The binder covers a surface of an exonuclease domain-containing protein from Pseudomonadota where exposed aromatic side chains lie beside a cluster of acidic residues and the first turn of a helix. All structures and binding changes described here are computed predictions, and none has been measured.

Target sequence: MPFIIDVEASGFGRGSYPIEVGFARPDGSVFSCLIKPEPDWEHWDESAEQVHGIPRTTLFEEGCCVREVAQKLNEELKGEVVYTDSWGFDSTWLSLLFYHAGLAQLFRLETLSKLLSEKQIAIWGKVKQQVTLDLEIDRHRAGPDARMLQRTFEVTALASS

Starting minibinder, 63 residues: RTYEERKEELAERIAEALKTSDEDEDFEEFFDEVKDIVAELRVEFTEDELYREVKKGWDFYRR

Modelled complex:
């Protein structure tokens, strides 16, 4: 199965920053980590908080610093192609993370769209909906969402083979 | 402008549209409006790639 990554953020738009990163490994296991905001990361969208359920104070109390998070990502993903459901947003947030960590990103980020056949794309939405129900996952958290996307890929690949 | 700068502008325009969208608008109507923005910026996304970007933003403000 592919490596899949998901990123949650303080909100959308100018000044937004990553608050949680999660990835699913080829064996289906998941890593996730909250991210302690850098001093100049002040953006906060309360509507977004209502969705992901993570108060900003929890990021300071439980989050890992940007360097620790970036080091972990590089350690696990170095040399791999890692797939995301929203390349534009996730790539921007990951770039900000690595910039503040002072590290180069050592893995390649690609859109899930390039991994999927036309048949997989056609059934993706329906299968994703069913997988979300079957896994009973806590949506809008990076680890569980990454695994949900990976399982959706697996099911759509079997159905289209 | 470079292709990367146009992609950054696309992300900003999507974010702005999400903040100003009518709460009664369904996702498909919103997506059609975003496609007009994409055409204006000449960013090369497949429809599926764009759908995923916009859907992430839409779900971020889940109704």
């Amino acid at each position: 199965m592919p490596f899949i990554i998901d990123v949650e953020a303080s909100g959308f738009g100018r000044g937004s920053y990553p608050i949680e990163v999660g990835f699913a490994r080829p064996d289906g296991s998941v890593f996730s980590c909250l991210i302690k905001p850098e001093p100049d990361w002040e953006h906060w969208d309360e509507s977004a908080e209502q969705v992901h359920g993570i108060p900003r104070t929890t990021l300071f109390e439980e989050g890992c610093c940007v360097r620790e998070v970036a080091q972990k990502l590089n350690e696990e993903l170095k040399g791999e192609v890692v797939y995301t459901d929203s390349w534009g947003f996730d790539s921007t947030w990951l770039s900000l993370l690595f910039y503040h960590a002072g590290l180069a990103q050592l893995f390649r980020l690609e859109t899930l769209s390039k991994l999927l056949s036309e048949k997989q794309i056609a059934i993706w939405g329906k299968v994703k909906q069913q997988v979300t129900l079957d896994l009973e996952i806590d949506r809008h958290r990076a680890g569980p969402d990454a695994r949900m996307l990976q399982r959706t890929f697996e099911v759509t690949a079997l159905a289209s083979s | 402008r470079t292709y990367e700068e146009r992609k950054e502008e696309l992300a900003e325009r999507i974010a702005e549209a999400l903040k100003t969208s009518d709460e009664d608008e369904d996702f498909e109507e919103f997506f059609d409006e975003v496609k007009d923005i994409v055409a204006e910026l000449r960013v090369e996304f497949t429809e599926d790639e764009l759908y995923r970007e916009v859907k992430k933003g839409w779900d971020f403000y889940r109704r």

At the start, the binder's first helix touches target Arg14 and Phe89. Its third helix supplies most of the interface: Glu53 hydrogen-bonds to the backbone of target Trp87, Gly88 and Phe89, Lys56 pairs with target Asp6 and Asp90, and Phe60 rests against target Phe12. Each variant is built from, and compared with, the best design so far, called the parent.

Does E12D/D59E damage the interface between this binder and the target?

Result: No, it is predicted to benefit binding, and the variant becomes the parent. Binder Asp59 only grazes the target, whereas the longer Glu59 forms salt bridges with target Lys128 and Arg139. Binder Asp12 keeps the salt bridge to target Arg14 and adds a hydrogen bond to its backbone. Either mutation could account for the gain.

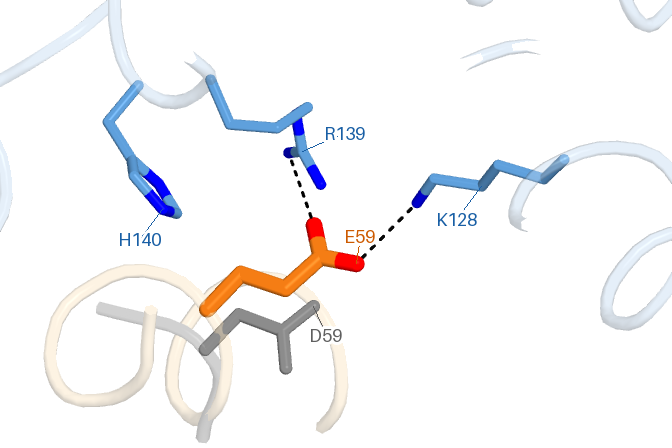
D59E is shown with the old side chain in gray, the new one in orange, and target Lys128, Arg139 and His140 in blue. In every panel, a dashed line is a polar contact in that particular model; the discussion ignores those that don't recur across predictions.

E49I/E53D/F60Y: good idea or bad idea for binding?

Result: Good idea; predicted affinity rises, and all three mutations are kept. Binder Ile49 lies against target Trp87, where glutamate had no lasting contact, and Asp53 retains the backbone hydrogen bonds. Binder Tyr60 stays on target Phe12 but trades its other neighbours for Ala48, Val51 and His140, hydrogen-bonding to the Ala48 backbone. The pose also shifts, so the credit cannot be divided.

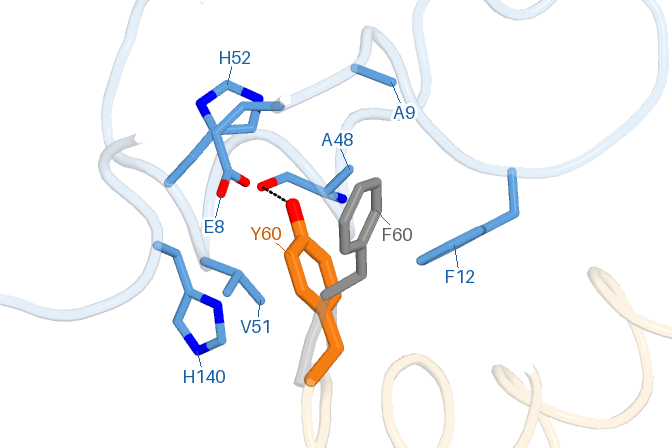
F60Y is shown with target Glu8, Ala9, Phe12, Ala48, Val51, His52 and His140.

True or false: A15D makes the design a weaker binder of the target.

Result: False, it is modelled as stronger and becomes the parent. In the binder's first helix, Ala15 touches target Phe12, and Asp15 reaches Gly13 as well. It also sits near the like-charged target Asp45, so the contacts do not readily explain the gain.

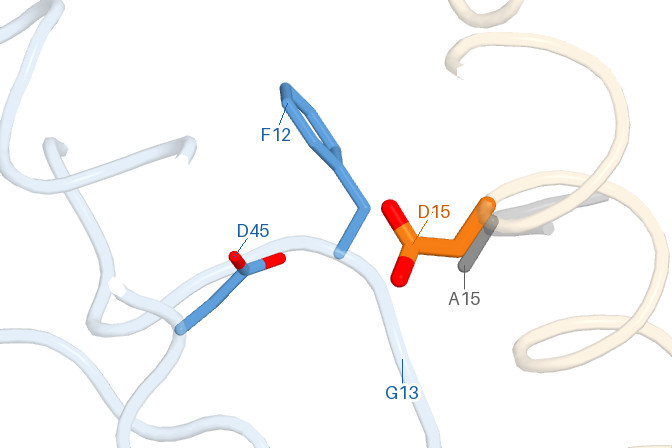
A15D is shown with target Phe12, Gly13 and Asp45.

Might A11N/R52F make this a weaker binder?

Result: Yes, a far weaker one by prediction, so the parent stays. In the parent, binder Ala11 touches target Gly13 and binder Arg52 touches target Ser113. The variant cannot be placed reliably on the target, leaving no contacts to explain the loss.

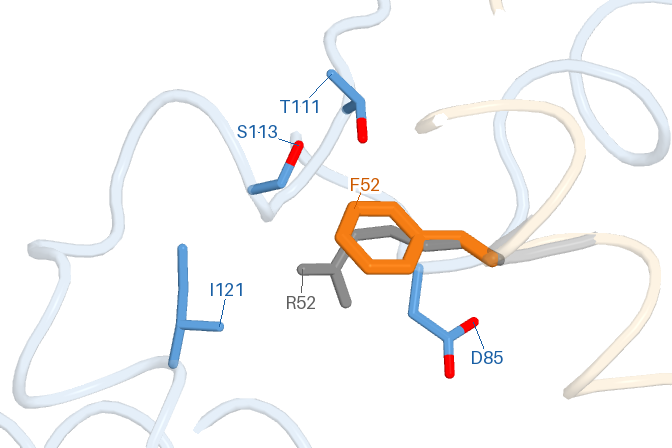
R52F, with the variant laid onto the parent's pose, is shown with target Asp85, Thr111, Ser113 and Ile121.

Is binding increased, decreased or unchanged by E8I/I49E?

Result: Greatly decreased in the prediction, and the variant is dropped. The parent has binder Glu8 against target Arg14 and binder Ile49 against target Trp87, while the variant has no dependable binding mode. Returning a charge to a position that covers an aromatic ring may be costly, but neither mutation is isolated here.

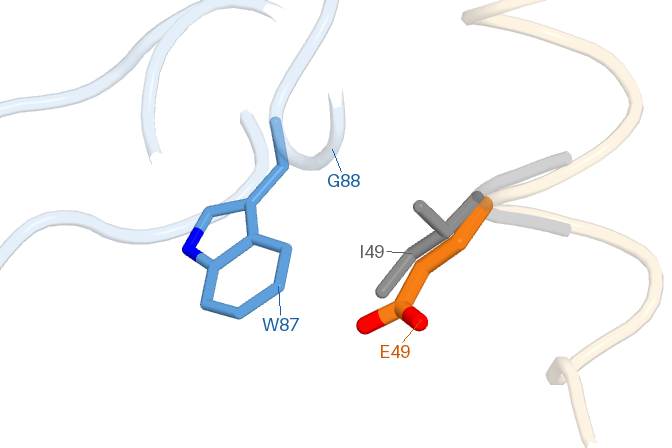
I49E is shown with target Trp87 and Gly88.

Does D48E harm the interface?

Result: No, binding is expected to benefit, and the mutation is carried forward. Both aspartate and glutamate at this third-helix position hydrogen-bond to target Ser113. The extra methylene may ease that bond's geometry, though the contacts themselves show no difference.

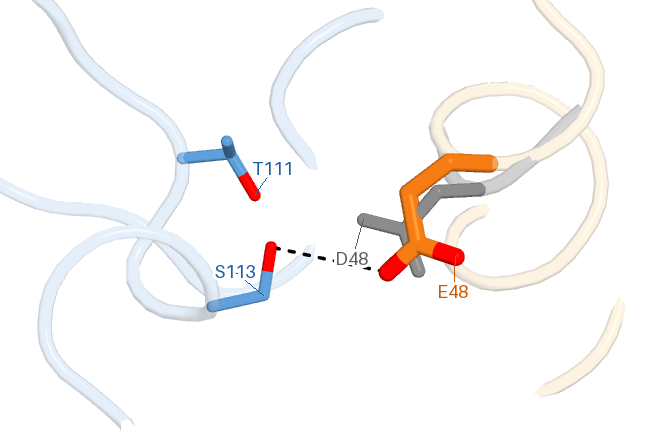
D48E is shown with target Thr111 and Ser113.

Is Y3F/E8I/G57V a good or a bad idea for binding?

Result: A good idea; computed affinity rises, making this the parent. Binder Phe3 meets target Trp87, which tyrosine did not steadily touch, and binder Ile8 adds target Thr92 to its contact with Arg14. Where Gly57 only brushed target Phe12, binder Val57 sits against both Phe12 and Phe89. Together they plausibly bury more nonpolar surface. Since Ile8 is accepted here, I49E becomes the likelier cause of the E8I/I49E loss.

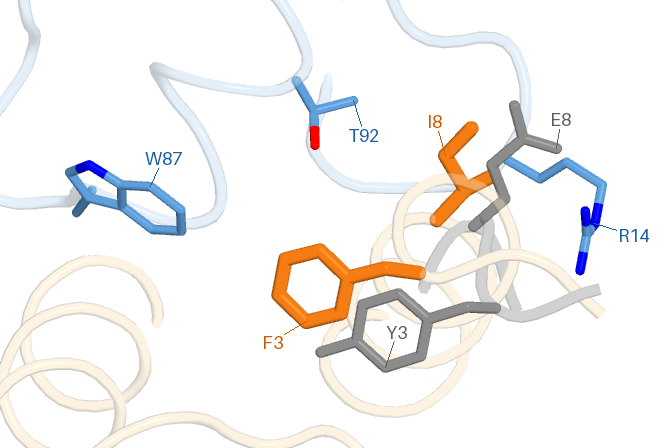
E8I and Y3F, with the old binder laid onto the new pose, are shown with target Arg14, Trp87 and Thr92.

True or false: I8Y/D12E/D53M weakens binding.

Result: True, predicted binding is much weaker, and the parent stands. Binder Met53 still touches target Gly88 and Phe89 but lacks aspartate's hydrogen bonds to the backbone there. Binder Tyr8 loses contact with target Arg14, and binder Glu12 exchanges a hydrogen bond to that residue's backbone for a salt bridge. The lost backbone bonds are a reasonable suspect, although all three mutations may contribute.

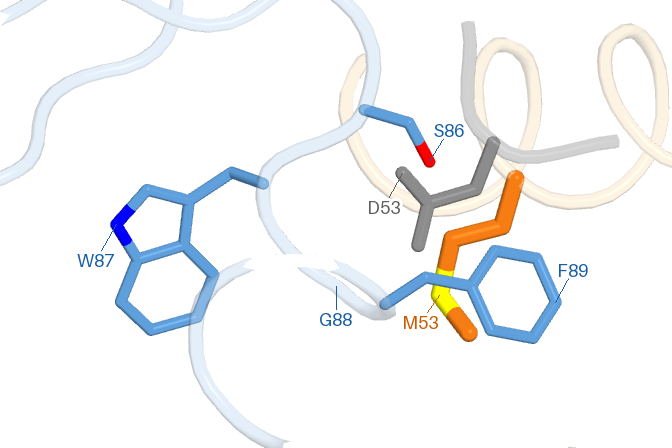
D53M is shown with target Ser86, Trp87, Gly88 and Phe89.

Would F45W/R52H leave the design a weaker binder?

Result: Yes, it is modelled as far weaker and is set aside. In a binder loop, Phe45 touches target Trp87 and Gly88, but the bulkier Trp45 keeps only Gly88. Binder His52 stays against target Ser113 without arginine's salt bridge to Asp85. Binder Phe3 also leaves target Trp87, so poorer coverage of that ring may be part of the cost.

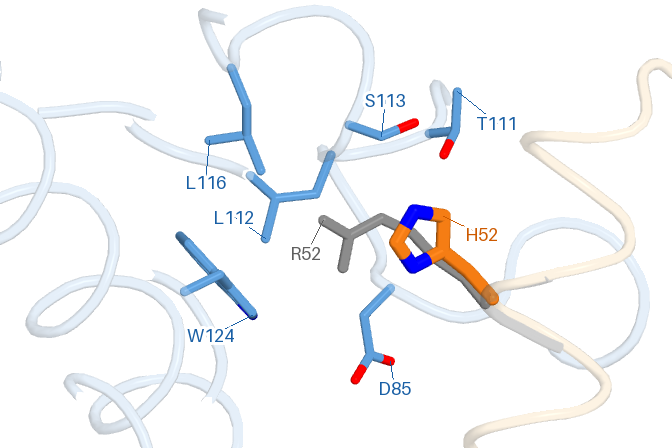
R52H is shown with target Asp85, Thr111, Leu112, Ser113, Leu116 and Trp124.

How would you classify binding after D53N: increased, decreased or unchanged?

Result: Sharply decreased, as computed, so the binder keeps Asp53. That residue hydrogen-bonds to the backbone of target Trp87, Gly88 and Phe89, whereas the asparagine variant yields no trustworthy complex. The first turn of a helix exposes backbone NH groups that suit a carboxylate. Because asparagine is nearly the same size but neutral, the loss suggests that the charge matters.

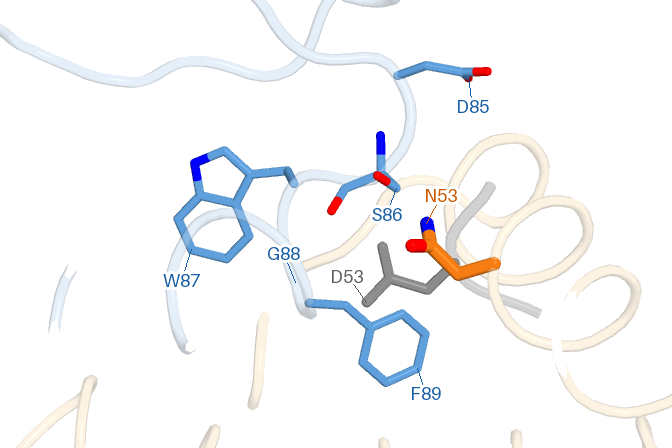
D53N is shown with target Asp85, Ser86, Trp87, Gly88 and Phe89.

Does A11N/R52F damage the interface of the current parent?

Result: No, it is predicted to help binding, and both mutations are kept. Binder Asn11 retains alanine's contact with target Phe89 and adds hydrogen bonds to Thr92 and the Gly88 backbone. Binder Phe52 gives up the salt bridge with target Asp85 but lies against Asp85, Ser113, Leu116 and Trp124, a partly nonpolar patch. The same pair fares very poorly before D48E and Y3F/E8I/G57V, which suggests that it depends on support from one or more of those mutations.

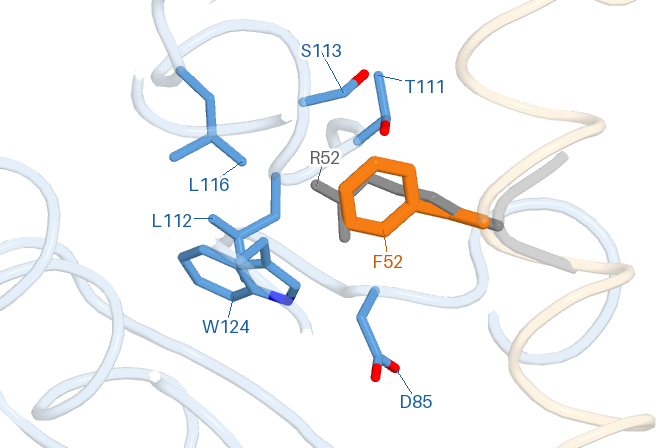
R52F is shown with target Asp85, Thr111, Leu112, Ser113, Leu116 and Trp124.

D53M on its own: good idea or bad idea?

Result: Bad idea; predicted binding drops, and the parent is retained. Binder Met53 fits against target Ser86, Gly88 and Phe89, but aspartate's hydrogen bonds to the Trp87 and Gly88 backbone disappear. Nonpolar contact apparently cannot replace a carboxylate at this helix end.

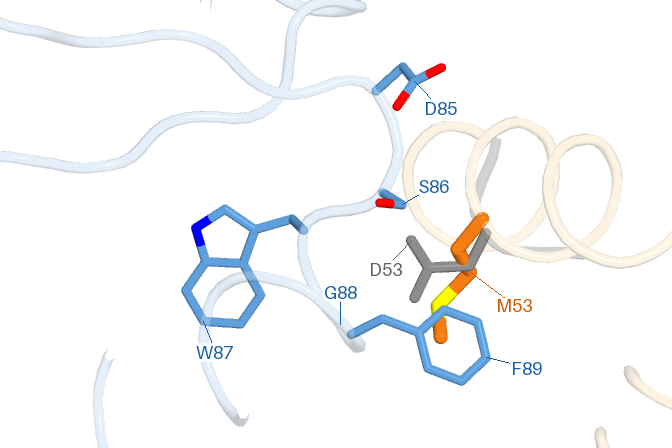
D53M is shown with target Asp85, Ser86, Trp87, Gly88 and Phe89.

True or false: N11H/F52H gives a weaker binder.

Result: True, it is computed to be weaker and is not kept. Binder His11 touches target Gly88 and Phe89 without asparagine's hydrogen bonds. Binder His52 holds only target Ser113, losing Asp85, Leu116 and Trp124. Histidine may have unsuitable geometry at the first site and be too polar for the second, but the effects are not separated.

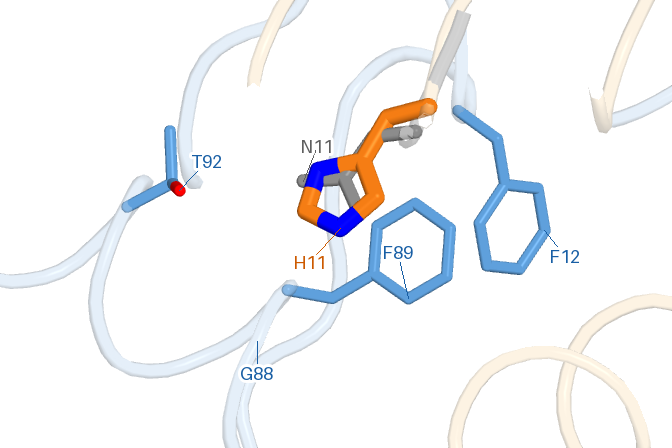
N11H is shown with target Phe12, Gly88, Phe89 and Thr92.

Could F52M/E59D make the design a weaker binder?

Result: Not weaker, just about equivalent in the prediction, so the parent stays. Binder Met52 keeps target Asp85 and Ser113 but loses Leu116 and Trp124, and the shorter binder Asp59 loses the salt bridge to target Lys128. The contacts do not explain why binding holds, and those interactions may be less important than they look.

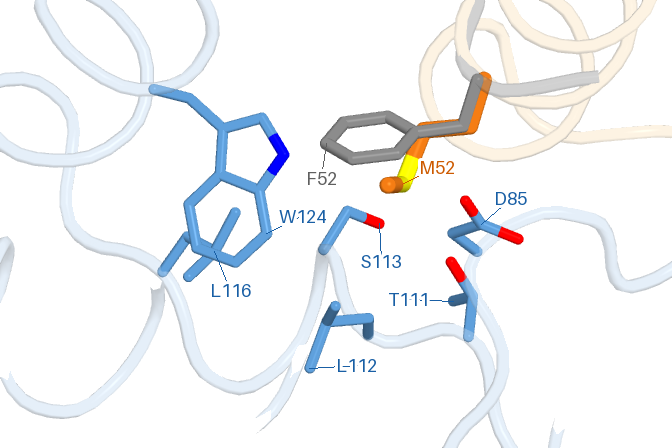
F52M is shown with target Asp85, Thr111, Leu112, Ser113, Leu116 and Trp124.

Does F3I/N11Y/Y61M leave binding increased, decreased or unchanged?

Result: Modelled binding is greatly decreased, and the variant is discarded. Binder Ile3 loses phenylalanine's hold on target Trp87, and binder Tyr11 lacks the hydrogen bonds to target Gly88 and Thr92. Binder Met61 stays against target Phe12, Ser47 and Ala48 but loses Val51 and the hydrogen bond to Ser47. Losses on both helices may add up.

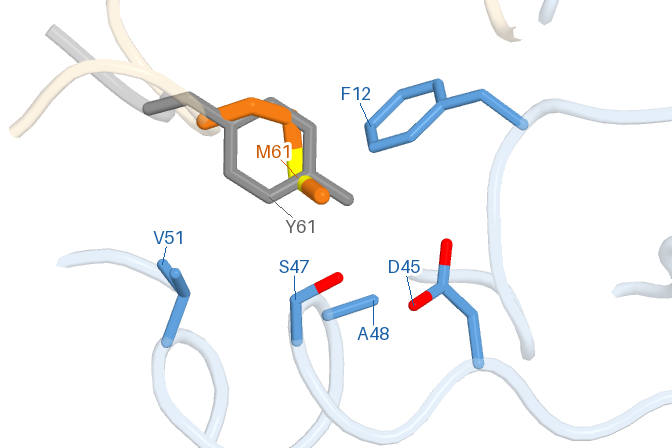
Y61M is shown with target Phe12, Asp45, Ser47, Ala48 and Val51.

Does D15G/F52I damage the interface?

Result: Yes, binding is expected to suffer badly, and the parent remains. In the parent, binder Asp15 touches target Phe12 and Gly13, and binder Phe52 reaches target Leu116 and Trp124. The variant has no reliable placement, so any explanation is tentative: glycine may loosen the first helix, and branched isoleucine may fit poorly where phenylalanine and methionine are accepted.

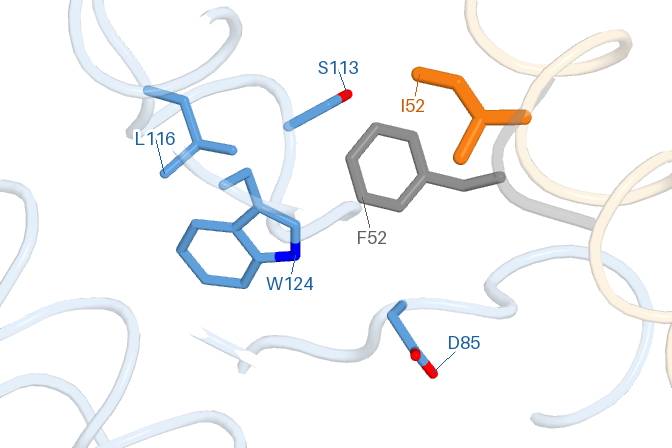
F52I is shown with target Asp85, Ser113, Leu116 and Trp124.

The best design overall comes from the second test of A11N/R52F and is predicted to bind far better than the start. It carries Y3F/E8I/A11N/E12D/A15D/D48E/E49I/R52F/E53D/G57V/D59E/F60Y.

Final sequence: RTFEERKIELNDRIDEALKTSDEDEDFEEFFDEVKDIVAELRVEFTEEILYFDVKKVWEYYRR

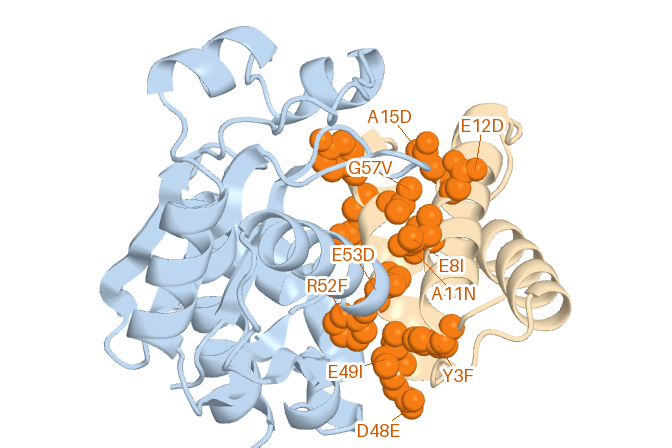
The whole final complex is shown with the target in pale blue, the binder in pale orange, and side chains that differ from the start as orange spheres.

The predictions most clearly favor a carboxylate at binder position 53, facing the target backbone around Trp87 and Gly88. Single mutations also support binder Asp15 and Glu48, for less evident reasons. Binder Lys56, never varied, pairs with target Asp6 and Asp85.

The remaining preferences come from combined mutations and are less certain. Favored designs cover target Trp87 with nonpolar binder Phe3, Phe45 and Ile49, and surround target Phe12 with binder Val57, Tyr60 and Tyr61, the tyrosines also making hydrogen bonds. They use short polar side chains, binder Asn11 and Asp12, to bond to the target backbone. Binder position 52 takes phenylalanine once the surrounding interface supports it, and methionine appears acceptable there, as does losing the salt bridge from position 59.

The predictions argue against neutral asparagine or methionine at binder position 53. More tentatively, they disfavor glutamate at 49, histidine or isoleucine at 52, rings at 11, glycine at 15, and mutations that uncover target Trp87.